Varying a minibinder against a HotDog ACOT-type protein

A binder at this site had to meet three kinds of chemistry at once: the exposed backbone of a strand edge, hydrophobic side chains beside it, and a helix bearing acidic groups. The target was a HotDog ACOT-type domain-containing protein from Lactobacillaceae, and the binder was a 72-residue miniprotein.

Target sequence: MSAKQLTCNETFASASHRIFLSDLNEHETVFGGRILSWVDDSASISCERASRQVTVTASLDHINFIHPVVLQDGLDLQSYVTGAGHRSLEVFVKGVGEHLLTGEKFLAFSCFSTFVTLSKSPNPALPEIVPVTDEQKFICAGYDERNAARKAGRAVQKDLMDHLEL

Starting binder: DDPLEEFAAQVGEEAQAFGEYMARKLGPDVRVKSVTVEAERNGDFIDVSALIILIDDDGNTPPAVLRQRKRQ

Co-folded model of the target and the binder:
Amino acid sequence: MSAKQLTCNETFASASHRIFLSDLNEHETVFGGRILSWVDDSASISCERASRQVTVTASLDHINFIHPVVLQDGLDLQSYVTGAGHRSLEVFVKGVGEHLLTGEKFLAFSCFSTFVTLSKSPNPALPEIVPVTDEQKFICAGYDERNAARKAGRAVQKDLMDHLEL
Amino acid sequence: DDPLEEFAAQVGEEAQAFGEYMARKLGPDVRVKSVTVEAERNGDFIDVSALIILIDDDGNTPPAVLRQRKRQ
Repeated sequence: MSAKQLTCNETFASASHRIFLSDLNEHETVFGGRILSWVDDSASISCERASRQVTVTASLDHINFIHPVVLQDGLDLQSYVTGAGHRSLEVFVKGVGEHLLTGEKFLAFSCFSTFVTLSKSPNPALPEIVPVTDEQKFICAGYDERNAARKAGRAVQKDLMDHLEL
Repeated sequence: DDPLEEFAAQVGEEAQAFGEYMARKLGPDVRVKSVTVEAERNGDFIDVSALIILIDDDGNTPPAVLRQRKRQ
């Protein structure tokens, strides 16, 4: 079968979140952990759109909390797949904040997430990802380097796991 | 007070919360077994990785990693 191509746009997922008091930490900004759970929700949709099979989260990296998000803000999470290997997909996620009373928007955070197919022999085979916008082209161009760095980090983790005590 | 220790603690808290989210998503018998944090100074940056190990009744699920960088 020919390798299938999908554009980043075909994997796009988004969700808007209203900020509530229960989302805030002691500094009156949204808990990072809460944002990461929202990130994973959006990214998982992007991965299943790209792969049409069950995937599970393997990592989140390059987590960058750029601007705090507070009570009168909204947060729009946007994600798309930026590269794929045999069993893995990389997703770029960004959070666009909005001061709801003024309409001013700002970049709140960004990160990369990696998902792996549950199956060891994914079917259908994972697609080639094609960027369309300038942002997507820039981000996809860095995929190989980011992927290599993740592989190096897994070797370090394995060594750590092998030496953990009960 | 130490920026490295403060950032490592912050990432650890984020990883614990994320691990609990993952456990809820994967099933009622899944829980966080451990979160192990490693922090390192690299030039003007502090790099932190958190290894999240989940456990269920049938055995371990694959671990997950959070990696975050902060400029000092």

Every structure and binding effect described here was predicted by computation rather than measured. Each candidate was built from the current lead, initially the starting binder, and compared with it.

1. M22T shortened a helix 1 methionine that only grazed target T57. The predicted effect on binding was a wash. Threonine found no steady partner, and binder Y21 lost its hydrogen bond and packing with target D40, apparently at little cost. The edit was dropped.

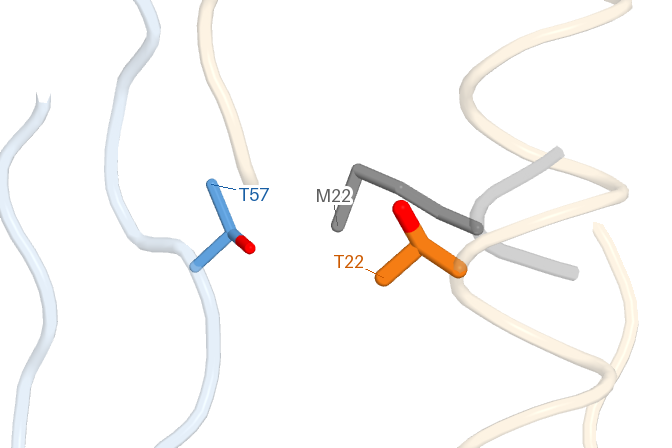
M22T beside target T57, with the old side chain gray, the new one orange and target residues blue. Dashes in these pictures mark polar contacts in a single prediction; a bond that most other predictions lack is treated as absent in the text.

2. V65I enlarged a strand 3 valine whose backbone hydrogen-bonded to target A58 and L60. This candidate was predicted to be the stronger binder and became the current lead. Isoleucine kept the pairing and reached target Q157, while binder E14 and A17 picked up target G33 and F31, respectively. Any of this added packing may have helped.

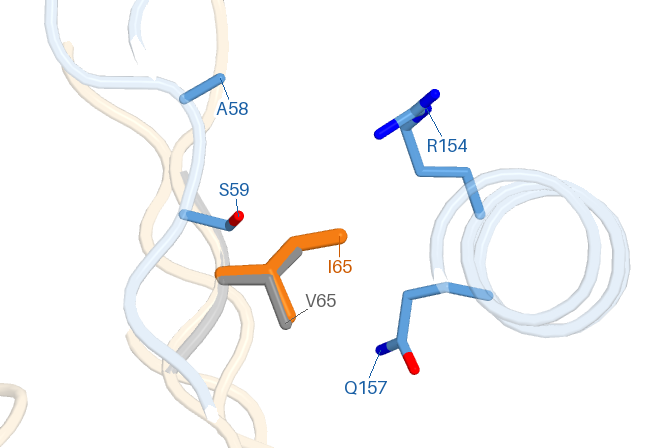
V65I with target A58, S59, R154 and Q157.

3. A64I replaced a strand 3 alanine that brushed target T57 and A58. With this edit, predicted binding improved greatly, and it was kept. Isoleucine still only brushed those residues, while binder M22 replaced Y21 in packing against target D40. The contacts did not explain so large a gain; possibly the β-branched side chain steadied the strand.

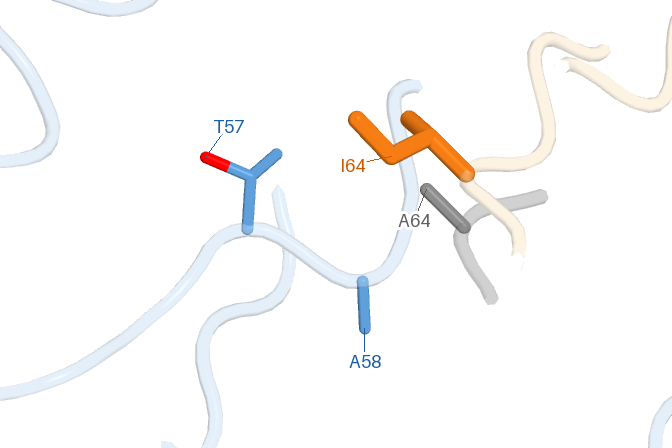
A64I beside target T57 and A58.

4. E14N changed a helix 1 glutamate that by then rested against target F65. The result was a probable improvement, and the edit was carried forward. Asparagine settled against target G32 and G33 and hydrogen-bonded to the G33 backbone. Glycines leave the main chain exposed, which plausibly suited a short, neutral residue better than a long, charged one.

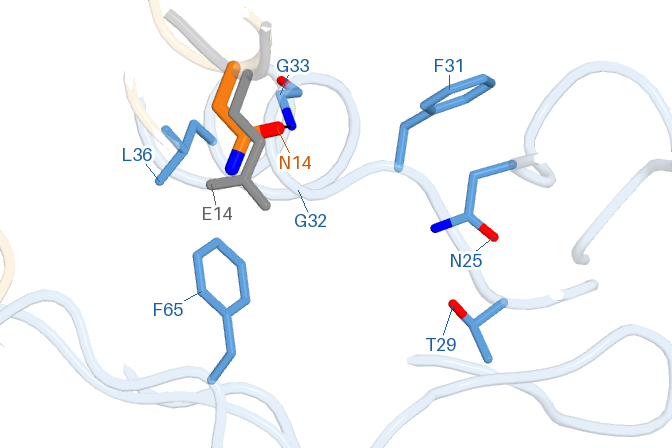
E14N with nearby target residues including F31, G32, G33 and F65.

5. I65V restored valine where isoleucine now made only its backbone bonds to target A58 and L60. The candidate was computed to bind neither more nor less strongly, so isoleucine stayed. Valine paired identically. With the target Q157 contact already absent, the extra carbon perhaps had little left to offer.

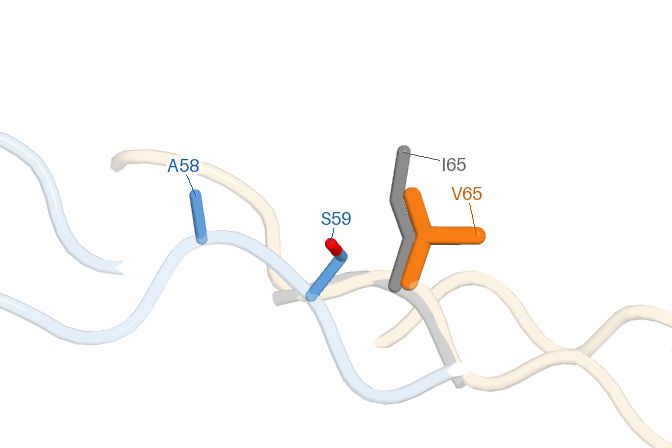
I65V beside target A58 and S59.

6. P63F replaced a strand 3 proline in glancing contact with target T57 and A58. Predicted binding was compromised, and proline was retained. Phenylalanine reached target R154 and M161, and binder I53 and I65 gained packing on target M161 and Q157, respectively. These additions did not account for the loss, which may have reflected giving up proline's backbone restraint.

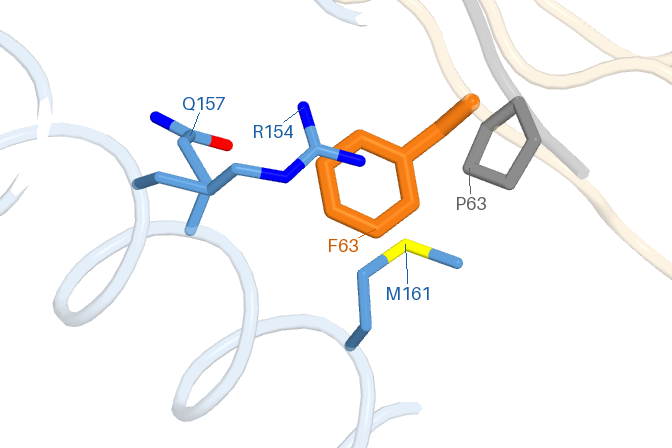
P63F with target R154, Q157 and M161.

7. N14T altered the asparagine that lay against target G32 and hydrogen-bonded to G33. It was a probable wash, and asparagine stayed. Threonine touched only G32. Binder Y21 shifted from target D41 toward G33 and R34, and binder K25 bonded to the backbone of target S37. Unless those shifts compensated, being small and neutral here probably mattered more than asparagine's hydrogen bond.

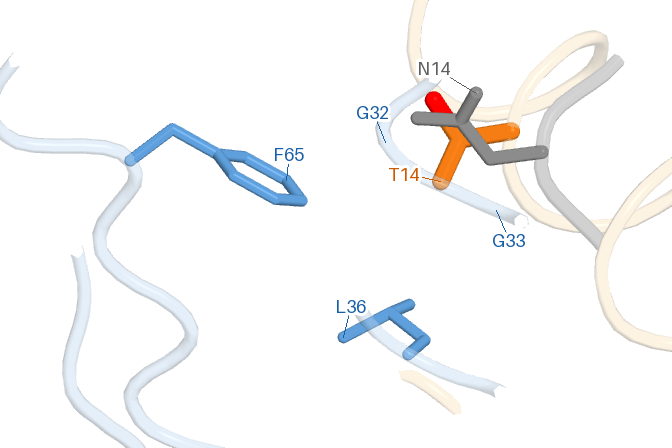
N14T with target G32, G33, L36 and F65.

8. D1S and I65V together changed the N-terminal aspartate, which had no steady target contact, and the isoleucine paired with target A58 and L60. The candidate was predicted to be neither stronger nor weaker, and neither edit was kept. Serine also stayed free of the target, and valine preserved the backbone bonds, suggesting that both edits were close to neutral.

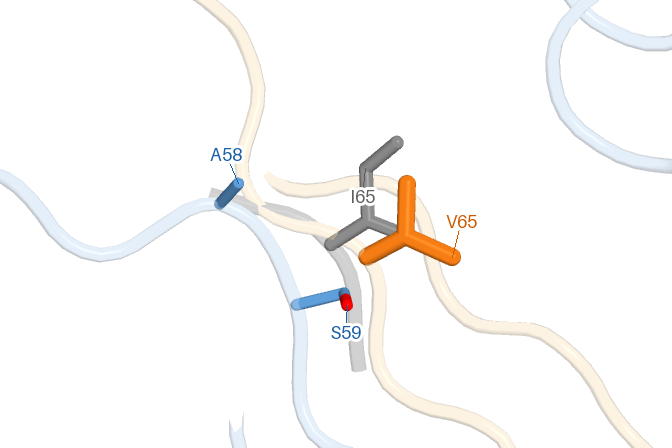
I65V with target A58 and S59.

9. I65T put a polar side chain at that same position opposite target A58 and L60. Modelled binding was essentially untouched, and the current lead stood. Threonine maintained the pairing, so in this background the position seemed to work through its main chain, although every residue tried there was β-branched.

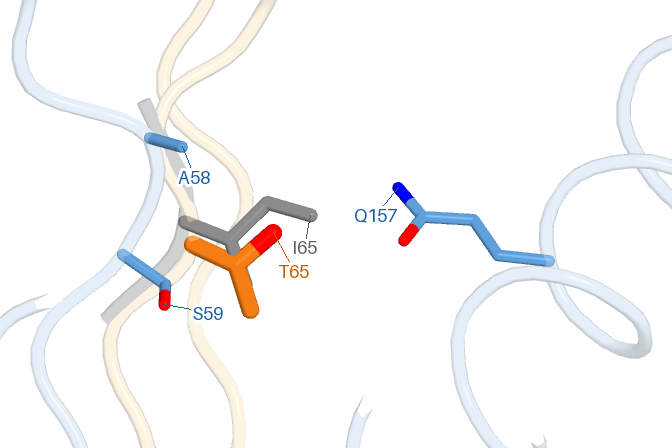
I65T with target A58, S59 and Q157.

10. R67L removed a strand 3 arginine that leaned on target D61 and made backbone bonds to L60 and I63. The prediction was another wash, and arginine remained. Leucine kept the D61 packing and L60 pairing but lost the bond to I63. A positive charge appeared dispensable, even beside an aspartate.

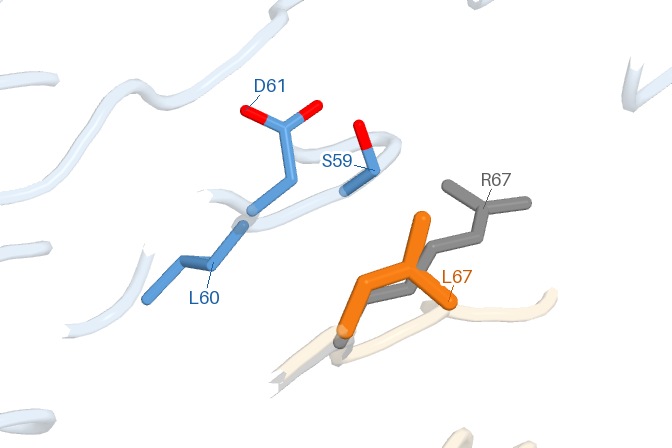
R67L with target S59, L60 and D61.

11. D1S and P62L changed the N-terminus and a strand 3 proline, neither in steady contact with the target. This candidate was the stronger predicted binder and became the current lead. Serine remained unengaged, while leucine lightly touched target V56 and T57. Since D1S had looked neutral in candidate 8, P62L was the likelier cause, perhaps by allowing a more regular strand, but it was never tried alone.

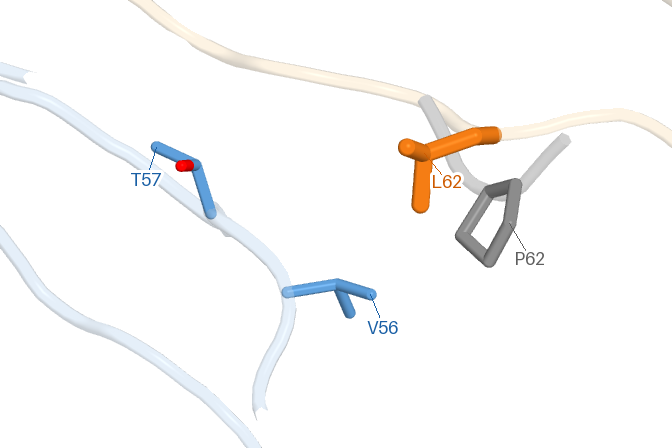
P62L beside target V56 and T57.

12. L66Y enlarged a strand 3 leucine seated against target L60. Predicted binding was severely compromised, and the edit was discarded. Tyrosine contacted target L36, L60 and I63, but binder N14 lost its packing on target G32 and G33 along with its hydrogen bond. The bulky ring may have wedged helix 1 away from the glycines.

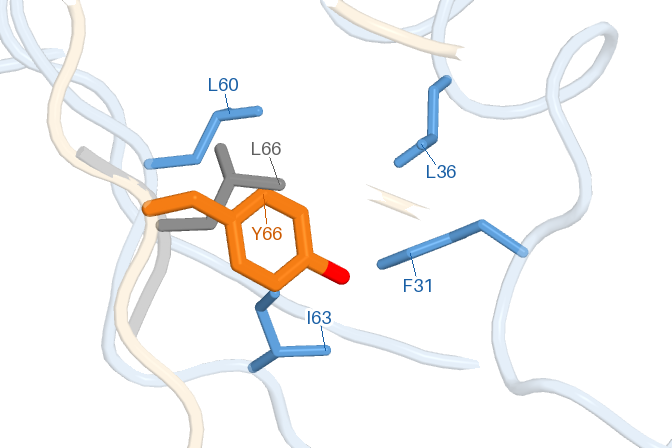
L66Y with target F31, L36, L60 and I63.

13. Q68M replaced a strand 3 glutamine lying across target I63 and F65. This was a probable impairment, so glutamine stayed. Methionine met the same residues, and binder A17 and L66 added contacts with target F31 and I63, respectively. The contacts offered no clear explanation, though the polar amide may have suited this position better.

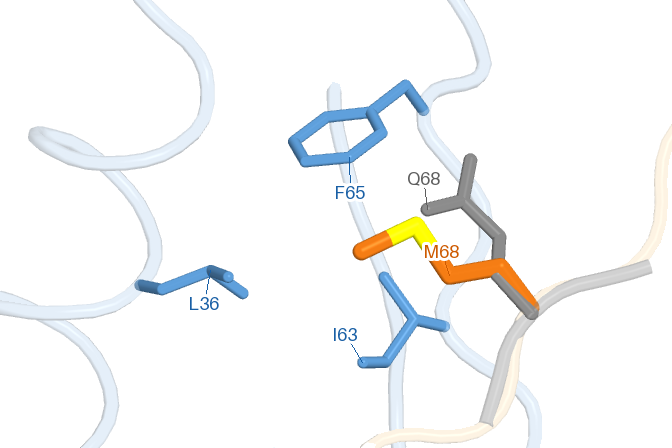
Q68M with target L36, I63 and F65.

14. R67V shortened the arginine, which now paired with the backbone of target L60, H62 and I63 while touching D61. The candidate was expected to bind about equally well and was not adopted. Valine retained all but the I63 bond. As with leucine, the remaining pairing and packing apparently sufficed.

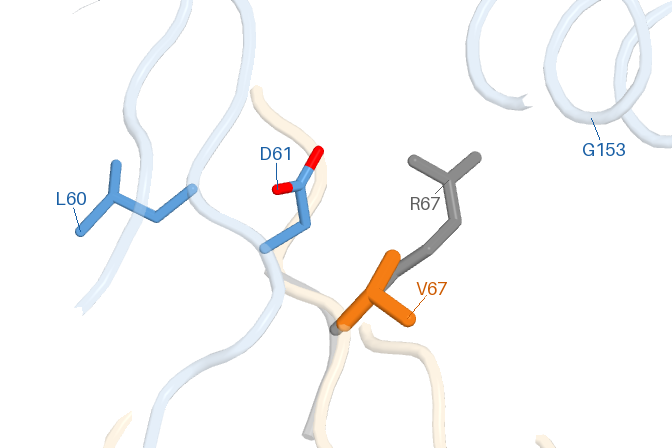
R67V with target L60, D61 and G153.

15. M22N changed the methionine that now lay against target D40. Computed binding suffered, and methionine was kept. Asparagine hydrogen-bonded to target T57, binder F18 traded target S37 for T57, and binder L66 traded target L60 for I63. This rearrangement may have cost more than the new bond repaid. Threonine had been tolerated earlier, but before methionine acquired its D40 contact.

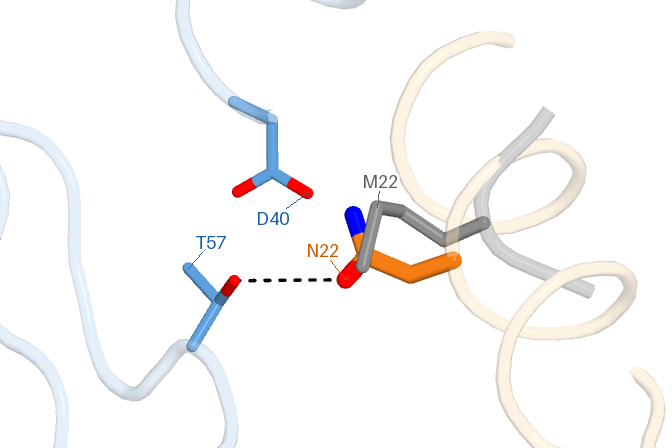
M22N with target D40 and T57.

16. Q68V put a short, branched residue in place of the glutamine spanning target I63 and F65. The outcome was a probable impairment, and the edit was dropped. Valine reached only I63, while binder E13 and A17 gained contact with target F31. Lost reach may have contributed, but methionine had kept its reach and also fared worse, pointing to a role for the amide.

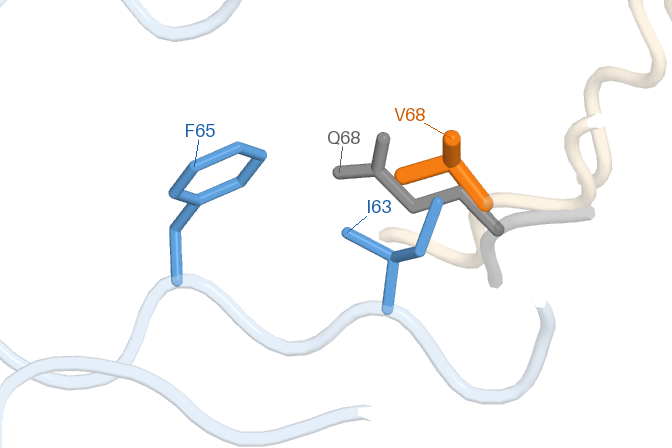
Q68V beside target I63 and F65.

The best design overall was candidate 11, carrying D1S, E14N, P62L, A64I and V65I. It was predicted to bind far better than the start, with a confidently modelled interface.

Final binder: SDPLEEFAAQVGENAQAFGEYMARKLGPDVRVKSVTVEAERNGDFIDVSALIILIDDDGNTLPIILRQRKRQ

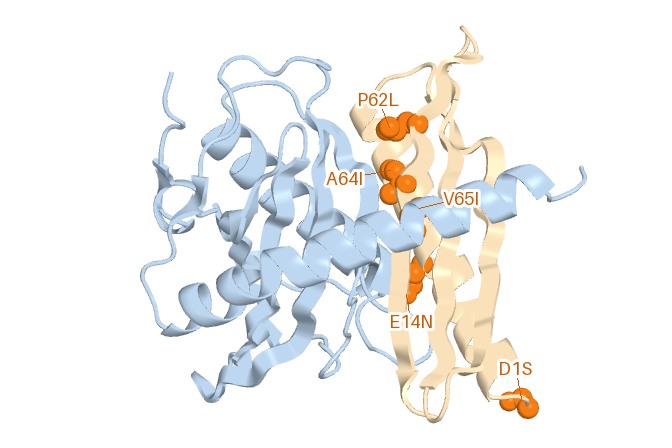
The final complex, with the target pale blue, the binder pale orange and side chains that differ from the start as orange spheres.

The predictions favored a binder that paired strand 3, through residues 65 and 67, with the backbone of target A58, L60, H62 and I63. Both positions accepted several side chains in the later leads, and 67 needed no charge. Isoleucine at binder 64 gave the largest predicted gain despite scant contact, and leucine seemed preferable to proline at 62. Binder L66 covered target L60, and binder Q68 spanned target I63 and F65.

On helix 1, the predictions favored a small, neutral polar residue at 14 against the target's glycines, and methionine at 22. Several unedited residues completed the modelled interface: binder F18 against target L36, S37, D40 and L60, binder Y21 hydrogen-bonded to target D41, binder K25 salt-bridged to target D40 and D41, and binder L51, on strand 2, against target M161. The binder changes to avoid were tyrosine at 66 above all, then phenylalanine for proline at 63, asparagine at 22, and methionine or valine for glutamine at 68, all of which added contacts somewhere yet weakened predicted binding.